# Design review: a nanobody against a bacterial YbjN domain-containing protein

The target is a YbjN domain-containing protein from bacteria.

Target sequence: MITDFLHKCGDTDKEFVSENEWWVVSGSVKVQIFLTNMEENAELVVAANLFPYPEQNAEVNAYVLKLNGTLKLKGVSFGIRNQHLILSYIRPVQGLDPGELEWIIASIAVIADEYDDFLIEKFKL

Starting nanobody, numbered sequentially along the chain: QVQLQESGGGLVQAGGSLRLSCAGSGRSFTIITWAWFRQAPGKEREFVSSINIQFDVTVYRDSVKGRFTIARDNAANAVYLQMNSLKPEDTAVYYCAASVENKPKTYWGQGTQVTVSS

Modelled complex:
Amino acid sequence: MITDFLHKCGDTDKEFVSENEWWVVSGSVKVQIFLTNMEENAELVVAANLFPYPEQNAEVNAYVLKLNGTLKLKGVSFGIRNQHLILSYIRPVQGLDPGELEWIIASIAVIADEYDDFLIEKFKL
Amino acid sequence: QVQLQESGGGLVQAGGSLRLSCAGSGRSFTIITWAWFRQAPGKEREFVSSINIQFDVTVYRDSVKGRFTIARDNAANAVYLQMNSLKPEDTAVYYCAASVENKPKTYWGQGTQVTVSS
Repeated sequence: MITDFLHKCGDTDKEFVSENEWWVVSGSVKVQIFLTNMEENAELVVAANLFPYPEQNAEVNAYVLKLNGTLKLKGVSFGIRNQHLILSYIRPVQGLDPGELEWIIASIAVIADEYDDFLIEKFKL
Repeated sequence: QVQLQESGGGLVQAGGSLRLSCAGSGRSFTIITWAWFRQAPGKEREFVSSINIQFDVTVYRDSVKGRFTIARDNAANAVYLQMNSLKPEDTAVYYCAASVENKPKTYWGQGTQVTVSS
């Protein structure tokens, strides 16, 4: 289903790392898509790196934490992983349809585009 | 440009163990996912295991679950595959693969031969 969706969606530059992981480029953003296991109870993870974040900044953290608590992100969340500020969306894979997947990918790409340079400028990162 | 180099292959008797290593080298890169694939003669390349570094998620092909363990060493920029309870059907060339940040391309190693004799 995910592979078929990515072919049908017409997104630019697709790459498969493994049977459970895909990449798409949406605008200027590389969006990672993967399943947490190969079972029916897997979770779908859709994620993108914003920028390297090796030294945490309390003002940035408070700002993005407040954003996570709003309706602006449509279920997408900021997080810190592997010394990067990231965006992610996580849900069970069961019941996923292509329209939902497309919407999640687009939402992450749009939010990443909106906030990456903005946060760097606002907080002098 | 990322270069991957496998090592640790060889000949082993059924029931034995091997540990494969793969090291990445090159300029300014961040690995997002490590994976192992294998290809037996006359067969298509098949997925063995992967580890997503950002979320620390591991996945295994069903036929190797409980026998193989993938592990990473971020400081060494390396991934390992511990293969226990090896069977003749595990005989193949094993390839490491990697996805890196901000590159859509998958990088592949040259492969290392694993032969399991009965």

All structures and binding outcomes described here are computed predictions, not laboratory measurements.

## The target's E15 to E21 stretch

The first candidate makes the substitution A97->R at the base of the binder's CDR3. The starting design cannot be placed reliably on the target, so A97 has no assignable contacts. Predicted binding is improved, and this candidate becomes the parent sequence on which further substitutions are made. R97 forms a salt bridge with target E15 and a hydrogen bond to the backbone of target F16. Its long, positively charged side chain probably supplies an anchor that alanine cannot.

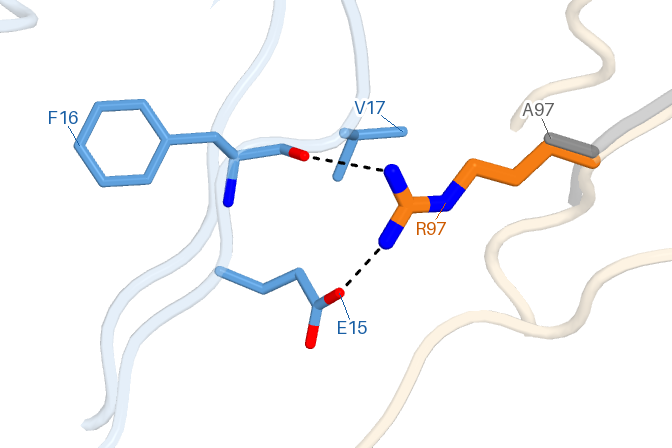
A97->R is shown with target E15, F16 and V17, with the old side chain in gray, the new one in orange and target residues in blue. Dashes in these pictures mark polar contacts in a single prediction; the text counts only contacts that most of the models share.

In CDR2, S50->Y replaces a serine that hydrogen bonds to target N20. The candidate comes out behind the parent sequence in the prediction. Y50 lies against target N20 and E21 and hydrogen bonds to the latter, while binder N52 loses its own bond to E21. Binder R97 gains contact with target V17, but binder E101 loses contact with target N49. The large ring seems to disturb a polar network that serine fits.

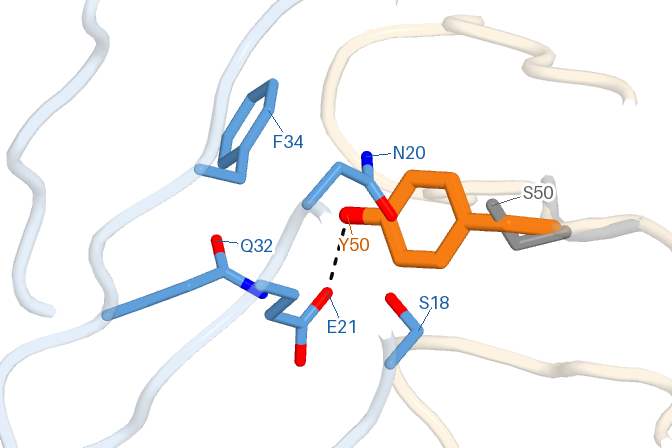
S50->Y is shown among target S18, N20, E21, Q32 and F34.

K105->D and T106->E come together in CDR3. K105 only grazes target E15 and W23, whereas T106 rests on E15 and hydrogen bonds to it. The predicted effect is negative. D105 makes little contact, and E106 touches target E15 and V17, bringing like charges close together. Repulsion from E15 plausibly outweighs the added packing of binder I32 on target W23 and binder R97 on target V17, though neither substitution is tested alone.

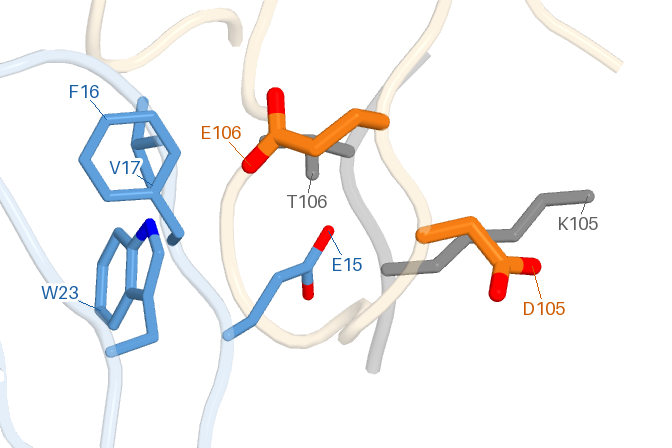
K105->D and T106->E appear beside target E15, F16, V17 and W23.

The next candidate pairs R97->F with T106->G. In the parent sequence both positions engage target E15, R97 by a salt bridge and T106 by a hydrogen bond, and R97 also bonds to the target F16 backbone. Predicted affinity is lower. No dependable binding arrangement emerges, so new contacts cannot be assigned. Removing these polar partners of E15 is a likely cause.

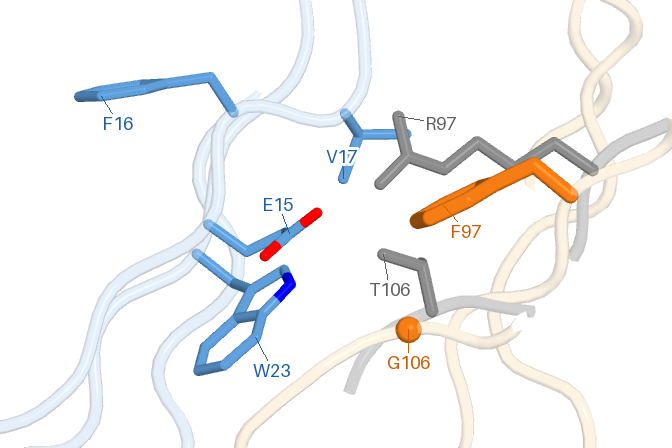
R97->F and T106->G are drawn with target E15, F16, V17 and W23.

R97->F alone replaces the arginine that holds target E15 and F16 while leaving binder T106 in place. Predicted binding is sharply reduced, and the nanobody's placement is again uncertain. This isolates position 97 and suggests that bulk cannot stand in for arginine's charge and hydrogen bonding. There are no contacts to explain why the loss is milder when T106->G is also present.

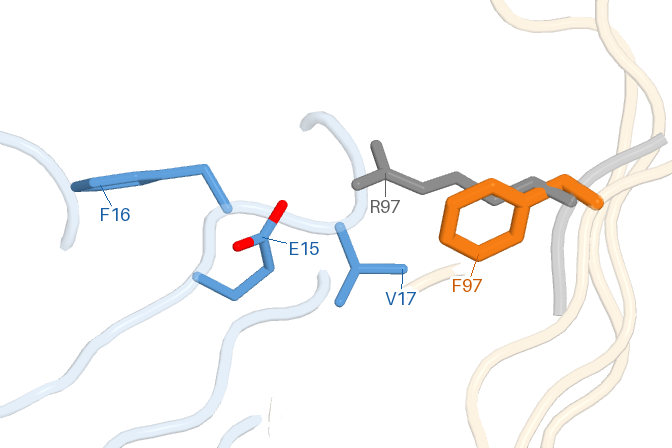
R97->F is shown next to target E15, F16 and V17.

R97->W with S99->N changes the same partner of target E15 and F16, along with a CDR3 serine that sits against target V17. This candidate is predicted to bind much more weakly and has no well-defined position on the target. The share due to S99->N is unknown, but the result fits the view that an aromatic ring at 97 cannot replace the salt bridge. The parent sequence keeps R97.

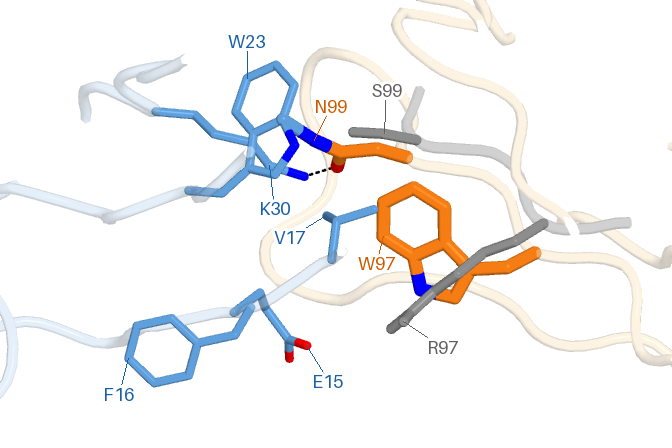
R97->W and S99->N appear with target E15, F16, V17, W23 and K30.

## CDR2, CDR3 and the strands around target F34 and H84

N52->L alters a CDR2 asparagine that hydrogen bonds to target E21 and leans on target F34. The candidate comes out far behind in the prediction, without a trustworthy model of the complex. Leucine is close to asparagine in size, but its side chain cannot donate a hydrogen bond. It may leave the E21 carboxylate poorly satisfied beside a nonpolar group.

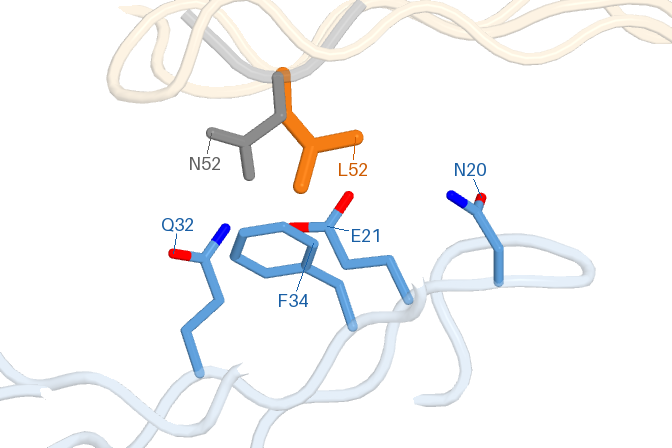
N52->L is drawn among target N20, E21, Q32 and F34.

N52->V puts a shorter, branched side chain at the same site between target E21 and F34. Predicted binding is reduced, though less than with leucine. V52 still touches F34 but has no bond to E21, and contacts of binder T30 with target H84 and binder E101 with target N49 disappear. Both replacements suggest that nonpolar contact alone is not enough here.

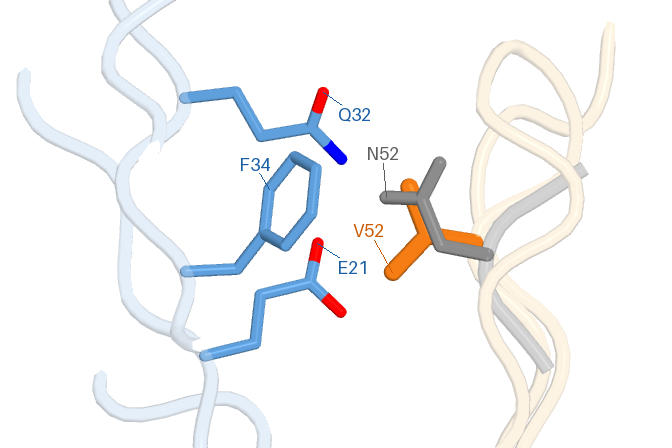
N52->V is shown with target E21, Q32 and F34.

E101->R reverses the charge of a CDR3 residue that lies against target N49 and H84 and hydrogen bonds to H84. Predicted affinity is lower than for the parent sequence. R101 keeps the N49 contact and bonds to the backbone of target L50, but leaves H84. Binder N74 also gains a hydrogen bond to target N82. The new bonds apparently do not offset losing H84, or placing positive charge on a face that already carries target K30 and R81.

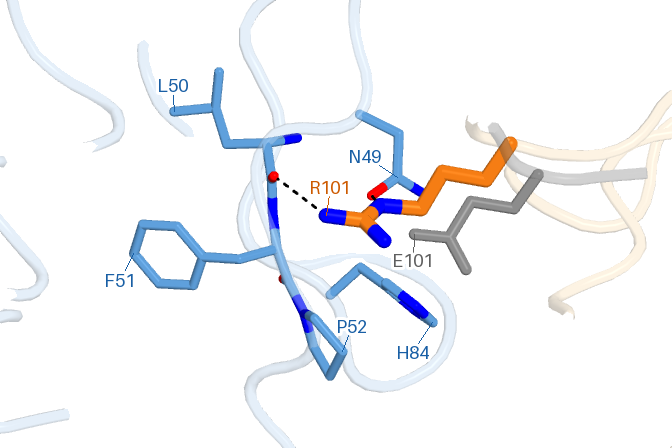
E101->R appears alongside target N49, L50, F51, P52 and H84.

V59->Y enlarges a CDR2 residue nestled against target N20 and M38. The predicted effect is negative, and the complex is too uncertain to show where the tyrosine goes. One possibility is that a space suited to a compact valine cannot take an aromatic ring.

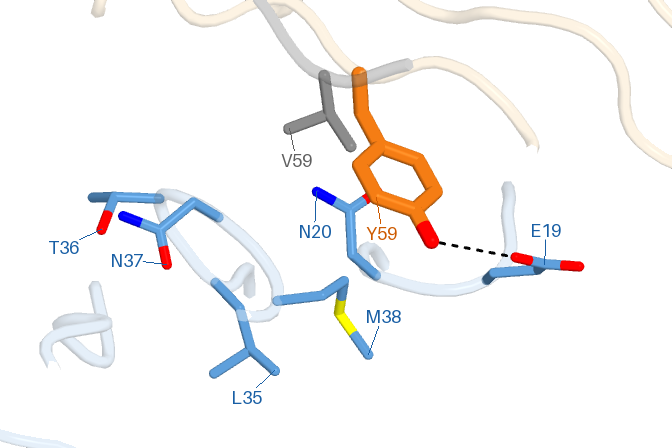
V59->Y is shown with nearby target residues including E19, N20, T36 and M38.

F55->Q and V100->Y change CDR2 and CDR3 at once. F55 occupies a largely hydrophobic patch formed by target F34, V45, A47, R81 and I86, while the V100 backbone hydrogen bonds to target K30. Predicted affinity is far lower, and no reliable docking remains. Polar glutamine would probably cover the patch poorly, but a bulky tyrosine could also disturb CDR3, and the two effects cannot be separated.

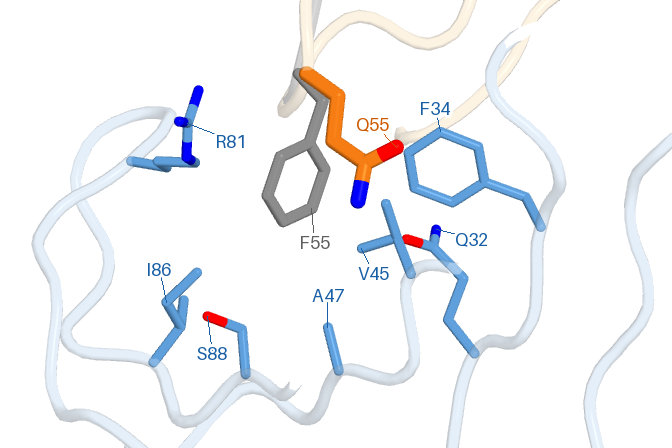
F55->Q is shown with the variant laid onto the parent sequence's pose, among target residues including F34, V45, A47, R81 and I86.

S50->T adds a methyl group to the serine that bonds to target N20. Predicted binding is essentially unchanged, and the parent sequence retains S50. T50 preserves the N20 bond and both touches and hydrogen bonds to target S18, while binder T30 loses contact with target H84. Taken with the tyrosine result, this suggests that the site suits a small hydroxyl-bearing residue.

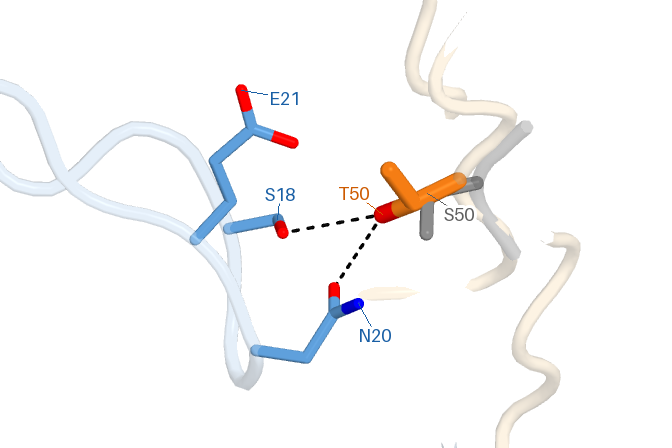
S50->T is drawn beside target S18, N20 and E21.

## The CDR3 tip and target K30 and N49

K103->V replaces a CDR3 lysine whose backbone hydrogen bonds to target K30. The candidate is predicted to bind much more tightly and becomes the parent sequence, now carrying R97 and V103. The backbone bond persists, and the added contacts lie elsewhere: binder Q54 hydrogen bonds to target Q32, binder R97 settles against target F16, and binder P104 meets target W23. Removing a positive charge near K30 may relieve repulsion, and the beta-branched valine may also steady the loop in a better-fitting shape.

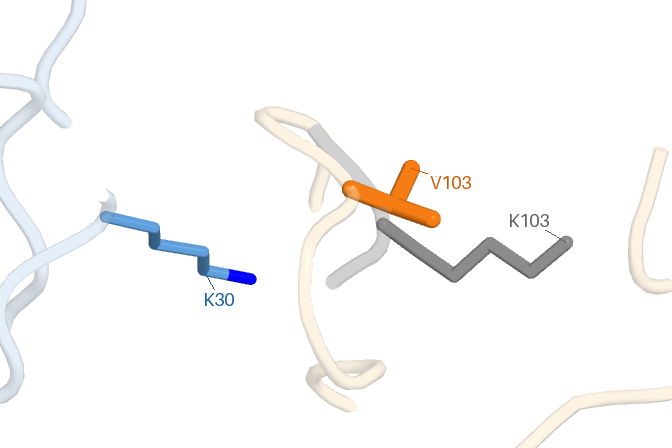
K103->V is shown with target K30.

N102->F places an aromatic ring where asparagine only brushes target K30. The candidate comes out about level with the new parent sequence in the prediction and is not adopted. F102 rests against target N49, a contact that seems too limited to matter by itself.

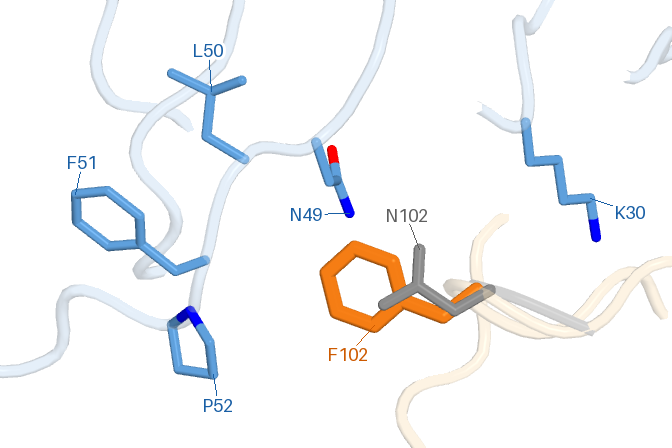
N102->F appears with target K30, N49, L50, F51 and P52.

The next candidate combines E101->I with N102->F. In the parent sequence E101 touches and hydrogen bonds to target N49 and H84, and N102 lies at the edge of contact with target K30. The predicted effect is positive, and both substitutions join the parent sequence. I101 stays against N49 and H84 without the hydrogen bonds, and F102 reaches target N49, L50 and H84, although binder N52 loses a bond to target Q32. Since N102->F alone is neutral, isoleucine appears to contribute, perhaps by letting the ring settle more fully or by avoiding the cost of burying a charge. Whether E101->I would help alone is untested.

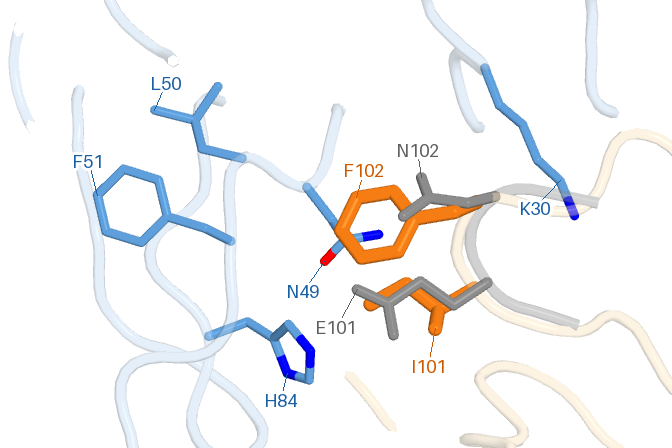
E101->I and N102->F are drawn with target K30, N49, L50, F51 and H84.

I101->K exchanges the isoleucine lying on target N49 and H84 for a flexible, positively charged side chain. Predicted binding is greatly reduced. K101 keeps those contacts and even hydrogen bonds to H84, while binder R97 loses its packing against target F16. The local contacts do little to explain so large a drop, but the earlier arginine result also points to positive charge being unwelcome here.

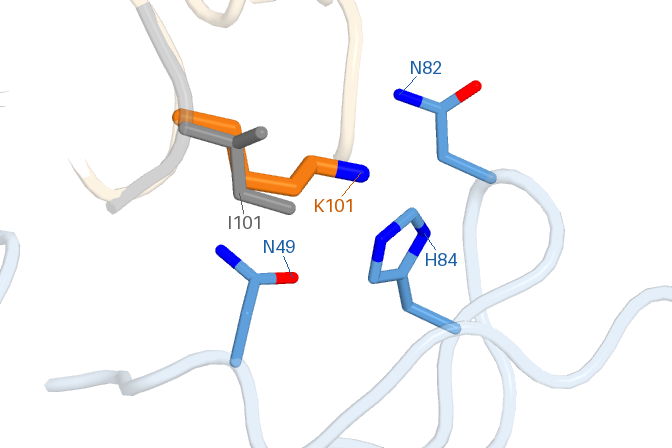
I101->K is shown beside target N49, N82 and H84.

## CDR1 and target V17 and E21

T33->I changes a CDR1 threonine that sits against target V17 and E21 and hydrogen bonds to E21. This candidate comes out far behind the parent sequence in the prediction. I33 touches the same residues but cannot make the bond, and packing is lost between binder I32 and target Q32 and between binder R97 and target F16. As at binder position 52, the likely problem is a hydrocarbon taking the place of a donor to E21.

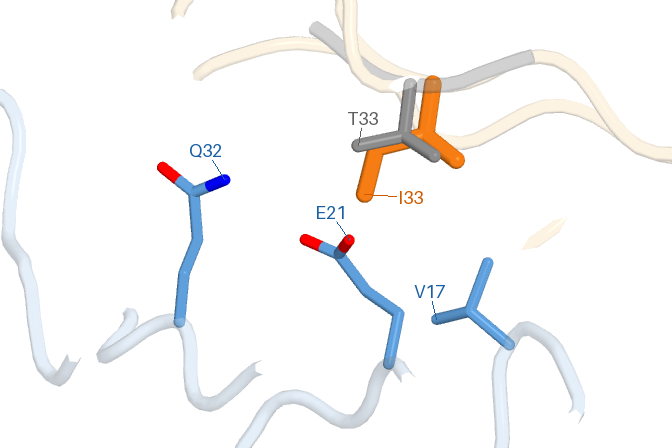
T33->I appears with target V17, E21 and Q32.

## The interface as a whole

The best design overall carries A97->R, E101->I, N102->F and K103->V. Its predicted affinity is far higher than that of the starting nanobody, and its interface is modelled with confidence.

Final sequence: QVQLQESGGGLVQAGGSLRLSCAGSGRSFTIITWAWFRQAPGKEREFVSSINIQFDVTVYRDSVKGRFTIARDNAANAVYLQMNSLKPEDTAVYYCRASVIFVPKTYWGQGTQVTVSS

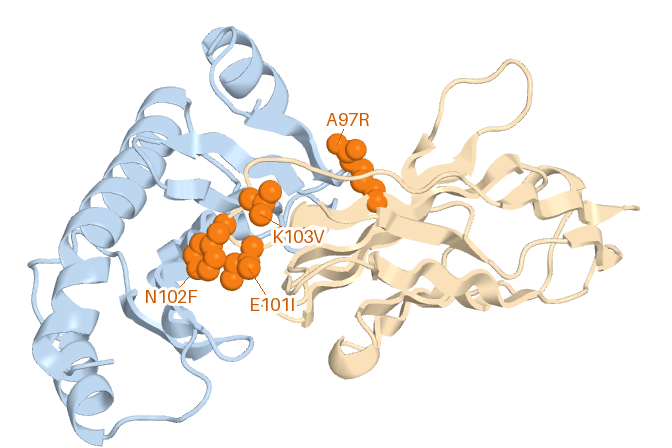
The whole final complex is shown with the target in pale blue, the binder in pale orange and the side chains that differ from the start as orange spheres.

The predictions favor a binder that gives the target's acidic residues polar partners. Target E15 is best served by arginine at binder position 97, supported by a neutral hydrogen-bonding residue such as T106. Target E21 calls for the compact donors T33 and N52 on the binder, and target N20 pairs with serine or threonine at binder position 50.

Beside this polar region, the predictions favor nonpolar side chains. Binder F55 covers the patch around target F34 and I86, and a compact V59 fits against target M38. At the CDR3 tip, I101 and F102 together cover target N49, L50 and H84, while uncharged V103 lets the loop backbone bond to target K30 without bringing along a second lysine.

The changes to avoid, on these predictions, are aromatic residues at binder positions 50, 59 and 97, nonpolar replacements at 33 and 52, and positive charge at 101 or 103. Acidic residues at 105 and 106 and a polar residue at 55 also look unfavorable, although that evidence comes only from paired substitutions.